A helical protein surface offers a binder a mixture of hydrocarbon side chains, aromatic rings and polar groups. The chemical problem is to cover the greasy parts closely without stranding a polar group away from water or forcing an atom into occupied space. Here the surface belongs to a tetratricopeptide repeat protein from Haemophilus, and the binder is a nanobody. Nothing has been tested at the bench, and all structures and effects on binding are computed.

Target sequence: SFQSTAWADTLEQQFQQGLTAYEQSDYQTAFKLWLPVAEQGYAEAKFNLSVMYAKGQGVKQDDVEAVKWYRKAAEQGVANAQVILGFSYLLGKGVQVNKSLAKEWFGKACD

Starting nanobody: EVQLVESGGGVVQPGGSLRLSCVASRIKLSDRIIAWYRQTPGNQRDWLATILGLGVTFYADSVKGRFTVSRDNAKNTVYLQMNSLRPEDTALYYCRDLLHGYWGQGTLVTVSS

Backbone model:
Amino acid sequence: SFQSTAWADTLEQQFQQGLTAYEQSDYQTAFKLWLPVAEQGYAEAKFNLSVMYAKGQGVKQDDVEAVKWYRKAAEQGVANAQVILGFSYLLGKGVQVNKSLAKEWFGKACD
Amino acid sequence: EVQLVESGGGVVQPGGSLRLSCVASRIKLSDRIIAWYRQTPGNQRDWLATILGLGVTFYADSVKGRFTVSRDNAKNTVYLQMNSLRPEDTALYYCRDLLHGYWGQGTLVTVSS
């Protein structure tokens, strides 16, 4: 519908503003812009937030919170997130080790 | 056609350092998940390290703290910095575009005592 299209365009514009800030290393601005975009379902913003938590960019480093956002992006088919989630389970980073789940997520990234 | 080319291998004494490079034609490595592997004769290729989008990295326990994977987007190059090398690190080293399955031809690292 027209309303769905206008909503999607707004999310894309906000996502791109966050990317511009991120590329300038303005991590606080990138985080502030991407959080609401991710909360509204934008998959790439969820992935980018997860990286920011994993690396402590604009927010305190937190592997558990990073995995939470990686999982949300991975469930939407983001391949980078699926691979990262696989490694998180393989190595116990932000989650307890689970080699069966690691194998499952690596497999989904290759599908 | 996509090709990955490793370089920087050579002969080094135990405790030494080497930096391996992985360059690609026709793709931006910044957009790819790149992994380093190594292989000794008669064995499977062992995963060592992976670098993903926005610089997320993972390491195998055997190399954590000694090896560092990094990326230079301006040079379209992924690096593997190898410090505190041991004779057990002697192997053929490969970079791989993980999701697309492309492998390089490998670069030989020999750590001789």

Residues are numbered sequentially along each chain, without an antibody numbering scheme. At the outset, the binder's CDR2 loop runs along target residues Y22, N48, V51, K55, N80, V83, I84, F87 and L91. The binder's I33 in CDR1, W47 in the framework and L99 in CDR3 complete the interface. Each trial mutates the running best, initially this design.

When I to T at position 33 and F to Y at position 58 are introduced, the predicted complex is much weaker. T33 hydrogen-bonds to target N80 but gives up isoleucine's contact with V83, and the binder's G53 loses its backbone hydrogen bond to N80. Y58 keeps phenylalanine's partners, target I84, F87 and L91. Both mutations bring a hydroxyl to largely nonpolar surroundings, and either could be responsible.

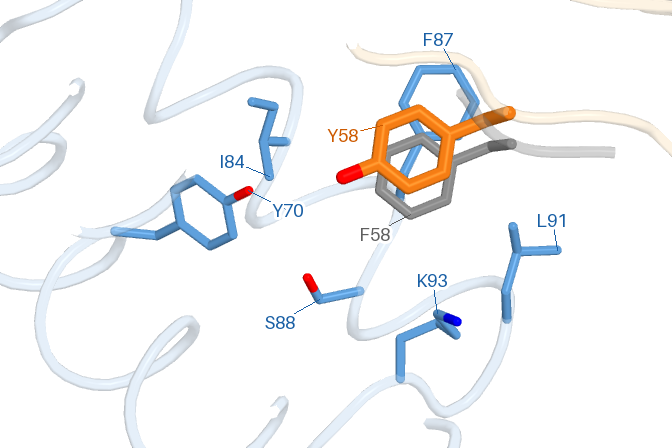
F to Y at position 58 beside target I84, F87 and L91, with the old side chain gray, the new one orange and the target's residues blue. In every panel, a dashed line is a polar contact in that particular model; the text goes by what most predictions agree on, which may be fewer bonds.

The complex formed by the binder bearing L to K at position 52 is predicted to be far looser than with the running best. Leucine rests on target V83 and I84, whereas the lysine variant finds no reliable placement. Burying a charge against those hydrocarbons would cost hydration with little in return, which plausibly explains the loss.

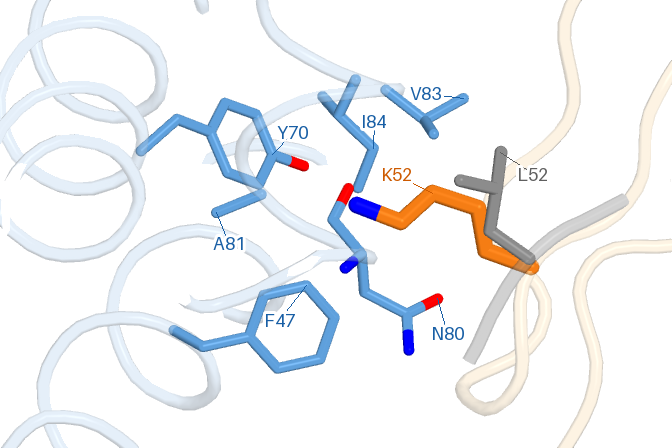
L to K at position 52, overlaid on the earlier design's pose, near target N80, V83 and I84.

Together, L to S at position 29, G to P at position 53, L to G at position 54 and V to I at position 56 strongly disfavor predicted binding. Position 29 has no lasting contact before or after. P53 leans on target N80 in place of a backbone hydrogen bond. G54 keeps its backbone bond to target K55 but abandons Y22, N48 and V51, while I56 keeps V51 and exchanges I84 for K55. The lost packing is a reasonable suspect, though no single mutation is isolated.

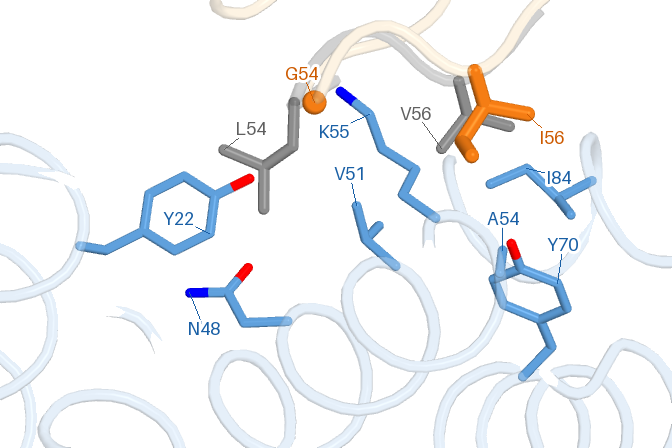
V to I at position 56 and L to G at position 54, with target Y22, N48, V51, K55 and I84.

The model's output for I to Y at position 33 is severely impaired binding. Isoleucine fits against target N80 and V83, but with tyrosine the binder has no dependable pose. The ring is probably too large for this space.

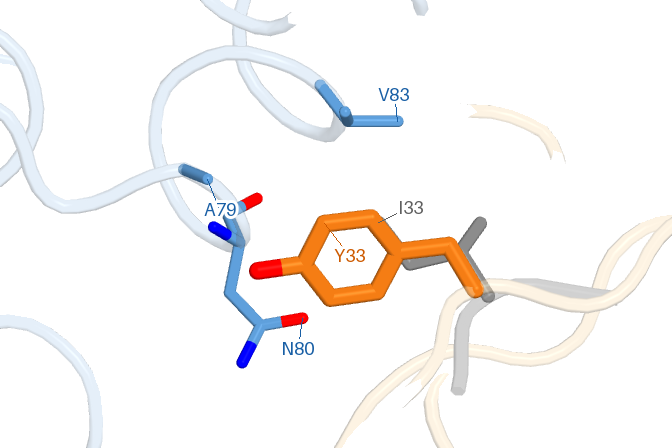
I to Y at position 33, with target A79, N80 and V83.

In predicted binding, G to P at position 53 makes the binder superior to the running best, and it is carried forward. Glycine's backbone hydrogen bond to target N80 gives way to contact through the proline ring. Proline has no amide hydrogen to donate, but it adds surface and restricts the loop, which may more than compensate. It evidently does no harm on its own, although it belonged to the earlier group of four.

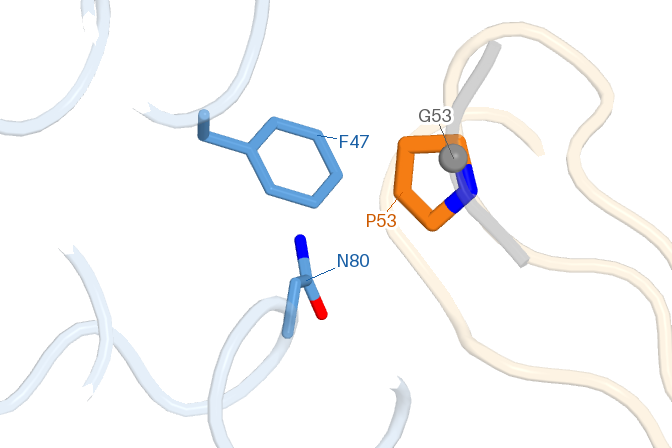
G to P at position 53, with target F47 and N80.

With I to V at position 33 and L to Y at position 52, the modelled complex is much weaker. I33 had touched target N80 and V83, and L52 had touched those residues and I84; now the binder cannot be placed with confidence. Crowding by tyrosine seems the likelier cause, since valine removes only one carbon, but the pair leaves this open.

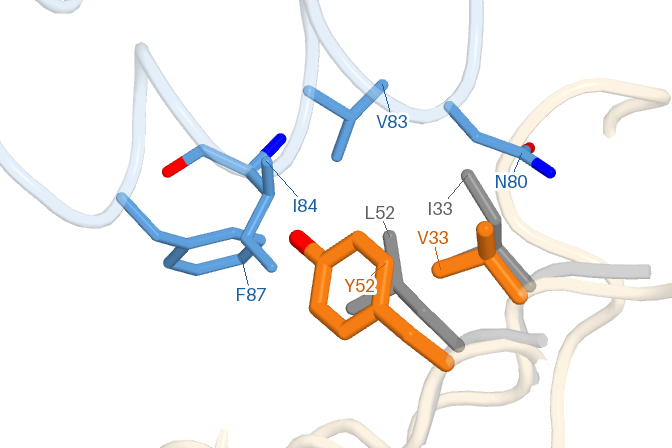
L to Y at position 52 and I to V at position 33, with target N80, V83, I84 and F87.

The binder bearing L to V at position 52 and G to D at position 55 is predicted to form a tighter complex, and it becomes the running best. V52 retains target N80 and I84 while releasing V83. The binder's D55, like the glycine before it, only grazes the target's K55. A more compact fit or attraction between opposite charges might help, but the contacts show no clear cause.

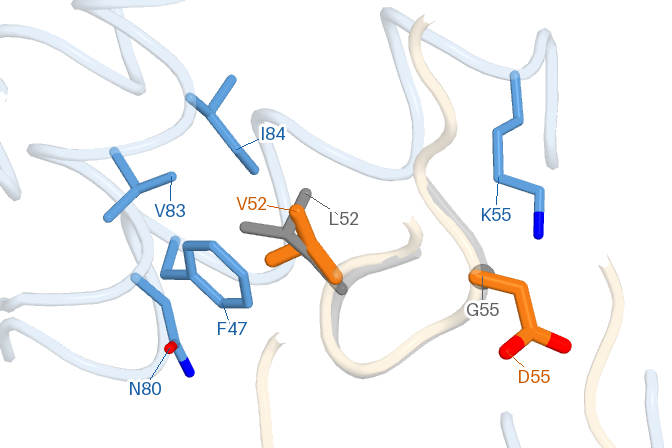
L to V at position 52 and G to D at position 55, with target K55, N80, V83 and I84.

L to M at position 54, within CDR2, has a neutral influence on predicted binding, so leucine stays. Methionine preserves the contacts with target N48 and V51 and the backbone hydrogen bond to K55, and also reaches Y22 and F47. Its wider reach may be offset by the cost of ordering a more flexible chain.

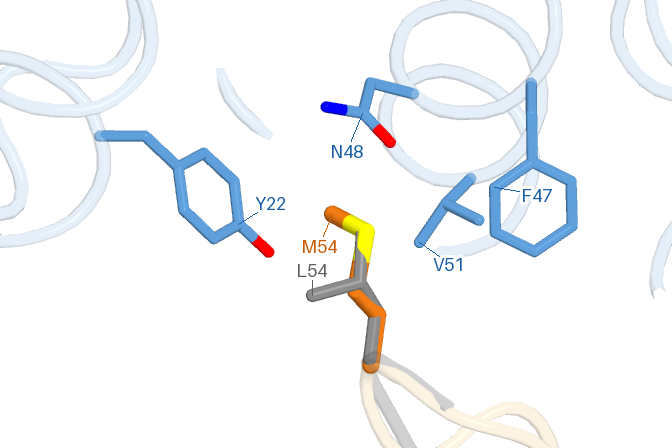
L to M at position 54, with target Y22, F47, N48 and V51.

For V to T at position 56, the model returns greatly impaired binding. Valine bridges target V51 and I84, but threonine holds only I84, and a new backbone hydrogen bond from the binder's D55 to target K55 does not rescue it. The two side chains have nearly the same shape, so the penalty probably comes from putting a hydroxyl where a methyl group met hydrocarbon.

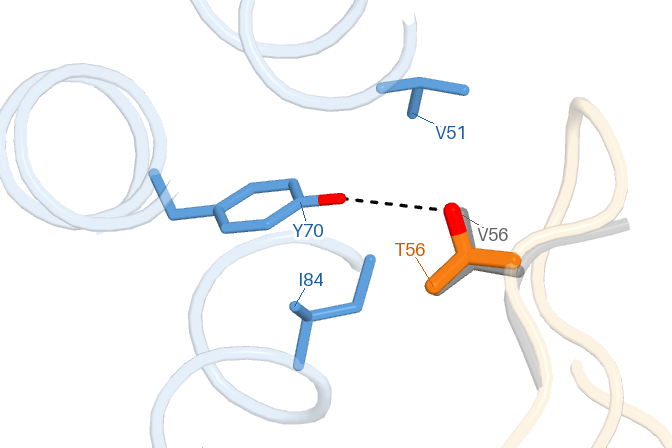
V to T at position 56, with target V51, Y70 and I84.

L to G at position 54 is expected to make the binder inferior to the running best. Leucine's packing against target N48 and V51 and its backbone bond to K55 dwindle to a light touch on V51 and K55. Since methionine serves as well as leucine, the position seems to need nonpolar bulk more than an exact shape.

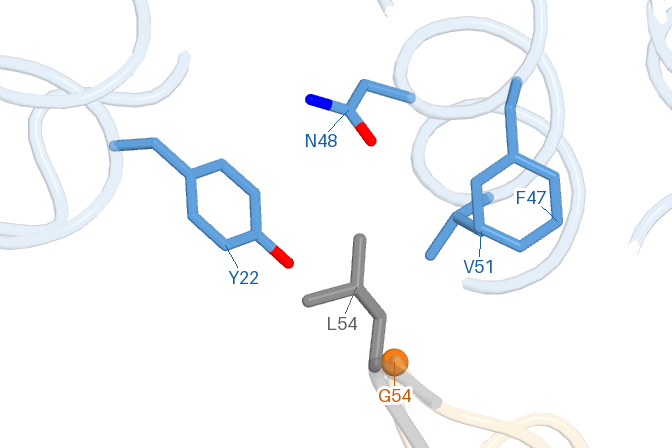
L to G at position 54, with target Y22, F47, N48 and V51.

When S to R at position 30, P to L at position 53, L to F at position 98 and H to K at position 100 are introduced, the predicted complex is tighter, and all four are kept. L53 adds target F47 to the contact with N80. In CDR3, F98 spans target V83, F87 and F106, where leucine met only F87. The binder's D55 also gains a backbone hydrogen bond to target K55, and its L99 reaches C110. Positions 30 and 100 make no persistent contact in either form. Broader nonpolar coverage is a plausible explanation, but the credit cannot be divided.

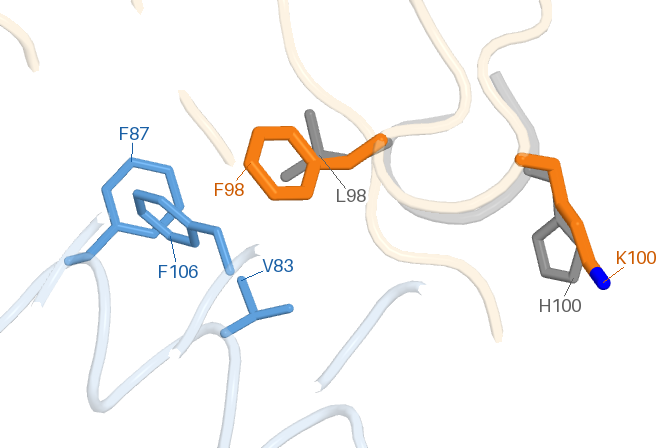
L to F at position 98 and H to K at position 100, with target V83, F87 and F106.

The complex with a binder bearing I to V at position 33, D to E at position 55, F to T at position 58 and L to I at position 99 is predicted to be looser than with the running best. V33 loses target N80, T58 loses I84 and L91, and I99 loses A109 and C110. E55 preserves the backbone bond to target K55, and the binder's L53 gains one to N80. Thinner packing apparently outweighs the added hydrogen bond.

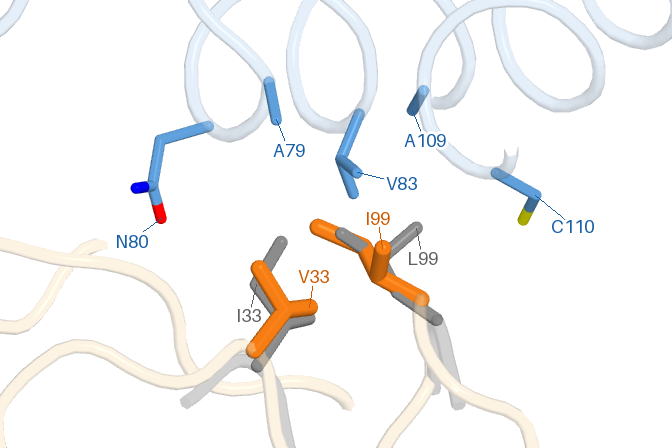
L to I at position 99 and I to V at position 33, with target N80, V83, A109 and C110.

F to Y at position 98 disfavors binding in the model. Tyrosine keeps target V83 and F106 but loses F87. Elsewhere the binder's W47 parts from target L91 and its L99 from V83 and C110, although its L53 gains a backbone bond to N80. Accommodating the hydroxyl seems to shift the ring and unsettle its neighbours.

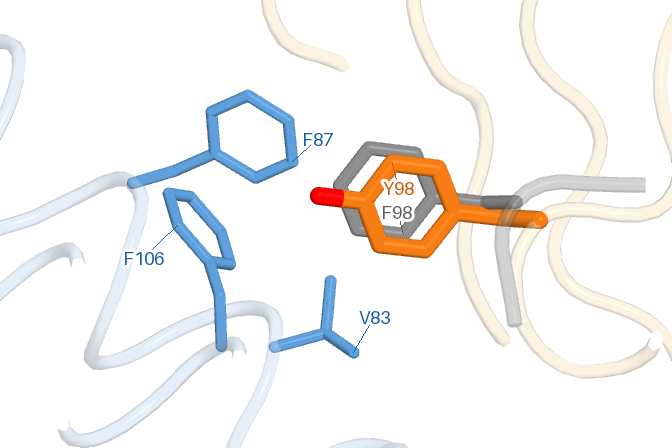
F to Y at position 98, with target V83, F87 and F106.

Model output for V to I at position 56 shows essentially unaltered binding, and valine remains. Isoleucine holds target V51 and I84 and adds K55, while the binder's L54 loses N48 and its D55 loses the backbone bond to K55. Gains and losses appear to balance. Set beside threonine, this suggests that the site accepts extra carbon more readily than polarity.

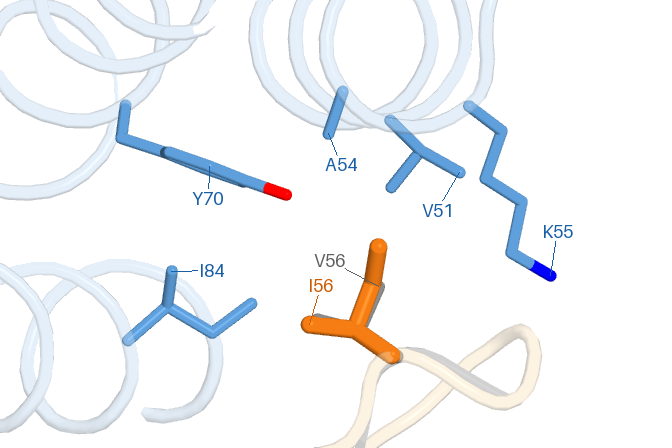
V to I at position 56, with target V51, K55 and I84.

D to W at position 55 leaves the binder inferior to the running best in computed binding. Tryptophan lies against target V51 and K55, replacing aspartate's backbone hydrogen bond. The binder's L53 loses target N80, and its L54 loses F47 and N48. The large ring may displace the loop, and removing a negative charge near the lysine could also matter.

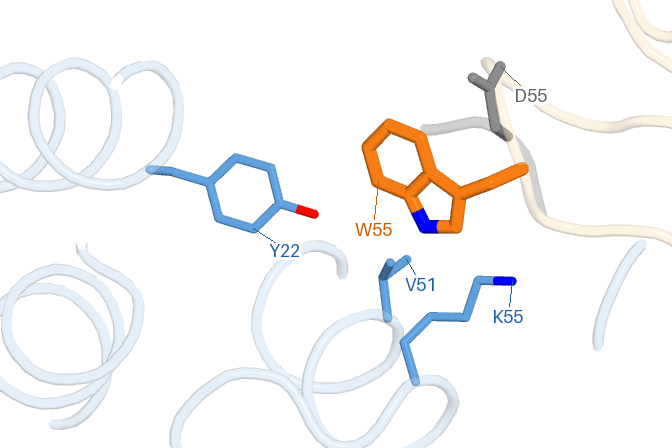
D to W at position 55, with target Y22, V51 and K55.

When I to V at position 33 is introduced alone, the predicted complex is about as tight as before, so isoleucine is retained. Valine keeps target V83 and lets go of N80, a contact that therefore looks dispensable. This points toward the accompanying mutations as the cause of the losses in both earlier trials containing V33.

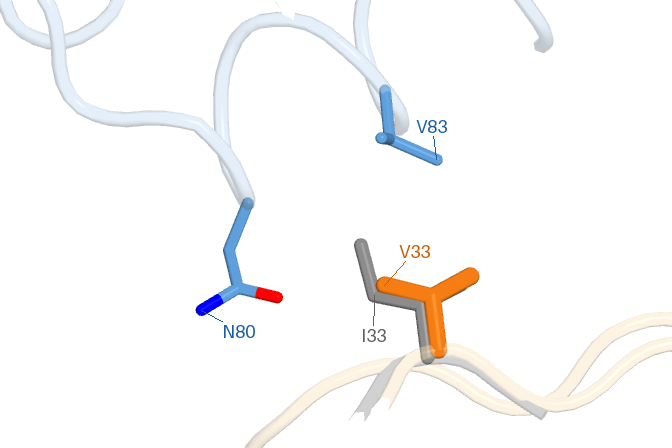
I to V at position 33, with target N80 and V83.

The best design overall carries R30, V52, L53, D55, F98 and K100. It is predicted to bind far better than the starting nanobody, and its interface is modelled with confidence.

Final nanobody: EVQLVESGGGVVQPGGSLRLSCVASRIKLRDRIIAWYRQTPGNQRDWLATIVLLDVTFYADSVKGRFTVSRDNAKNTVYLQMNSLRPEDTALYYCRDFLKGYWGQGTLVTVSS

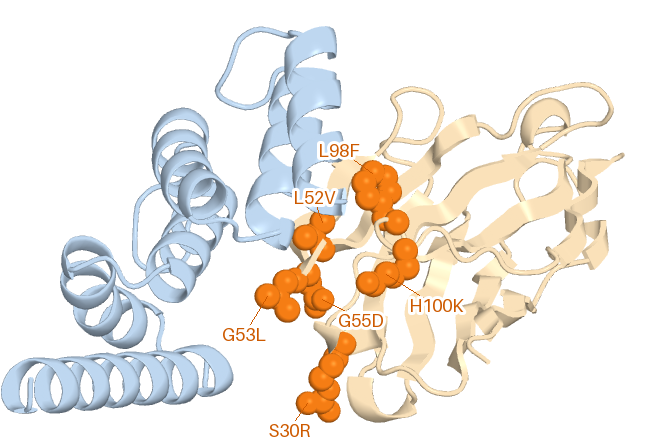
The whole final complex, with the target pale blue, the binder pale orange and the side chains that differ from the start as orange spheres.

For this target, the predictions favor close nonpolar coverage of V51, V83, I84, F87 and their neighbours. On the binder, that means compact aliphatic residues: isoleucine or valine at 33 and 56, and valine or leucine at 52. Leucine or methionine at 54 covers target N48 and V51, while proline or leucine at 53 rests on N80. Aspartate at 55 suits the edge by target K55, though its separate benefit is unproven.

The binder's F58 and F98 flank target F87, and its L99 extends to A109 and C110. The binder's W47 and T50 also contact F87, but neither is varied. The predictions argue against hydroxyls at 56 and 98, a positive charge at 52, large rings at 33, 55 and probably 52, and removal of the side chain at 54. Where nonpolar packing is lost, an added hydrogen bond is not expected to make up for it.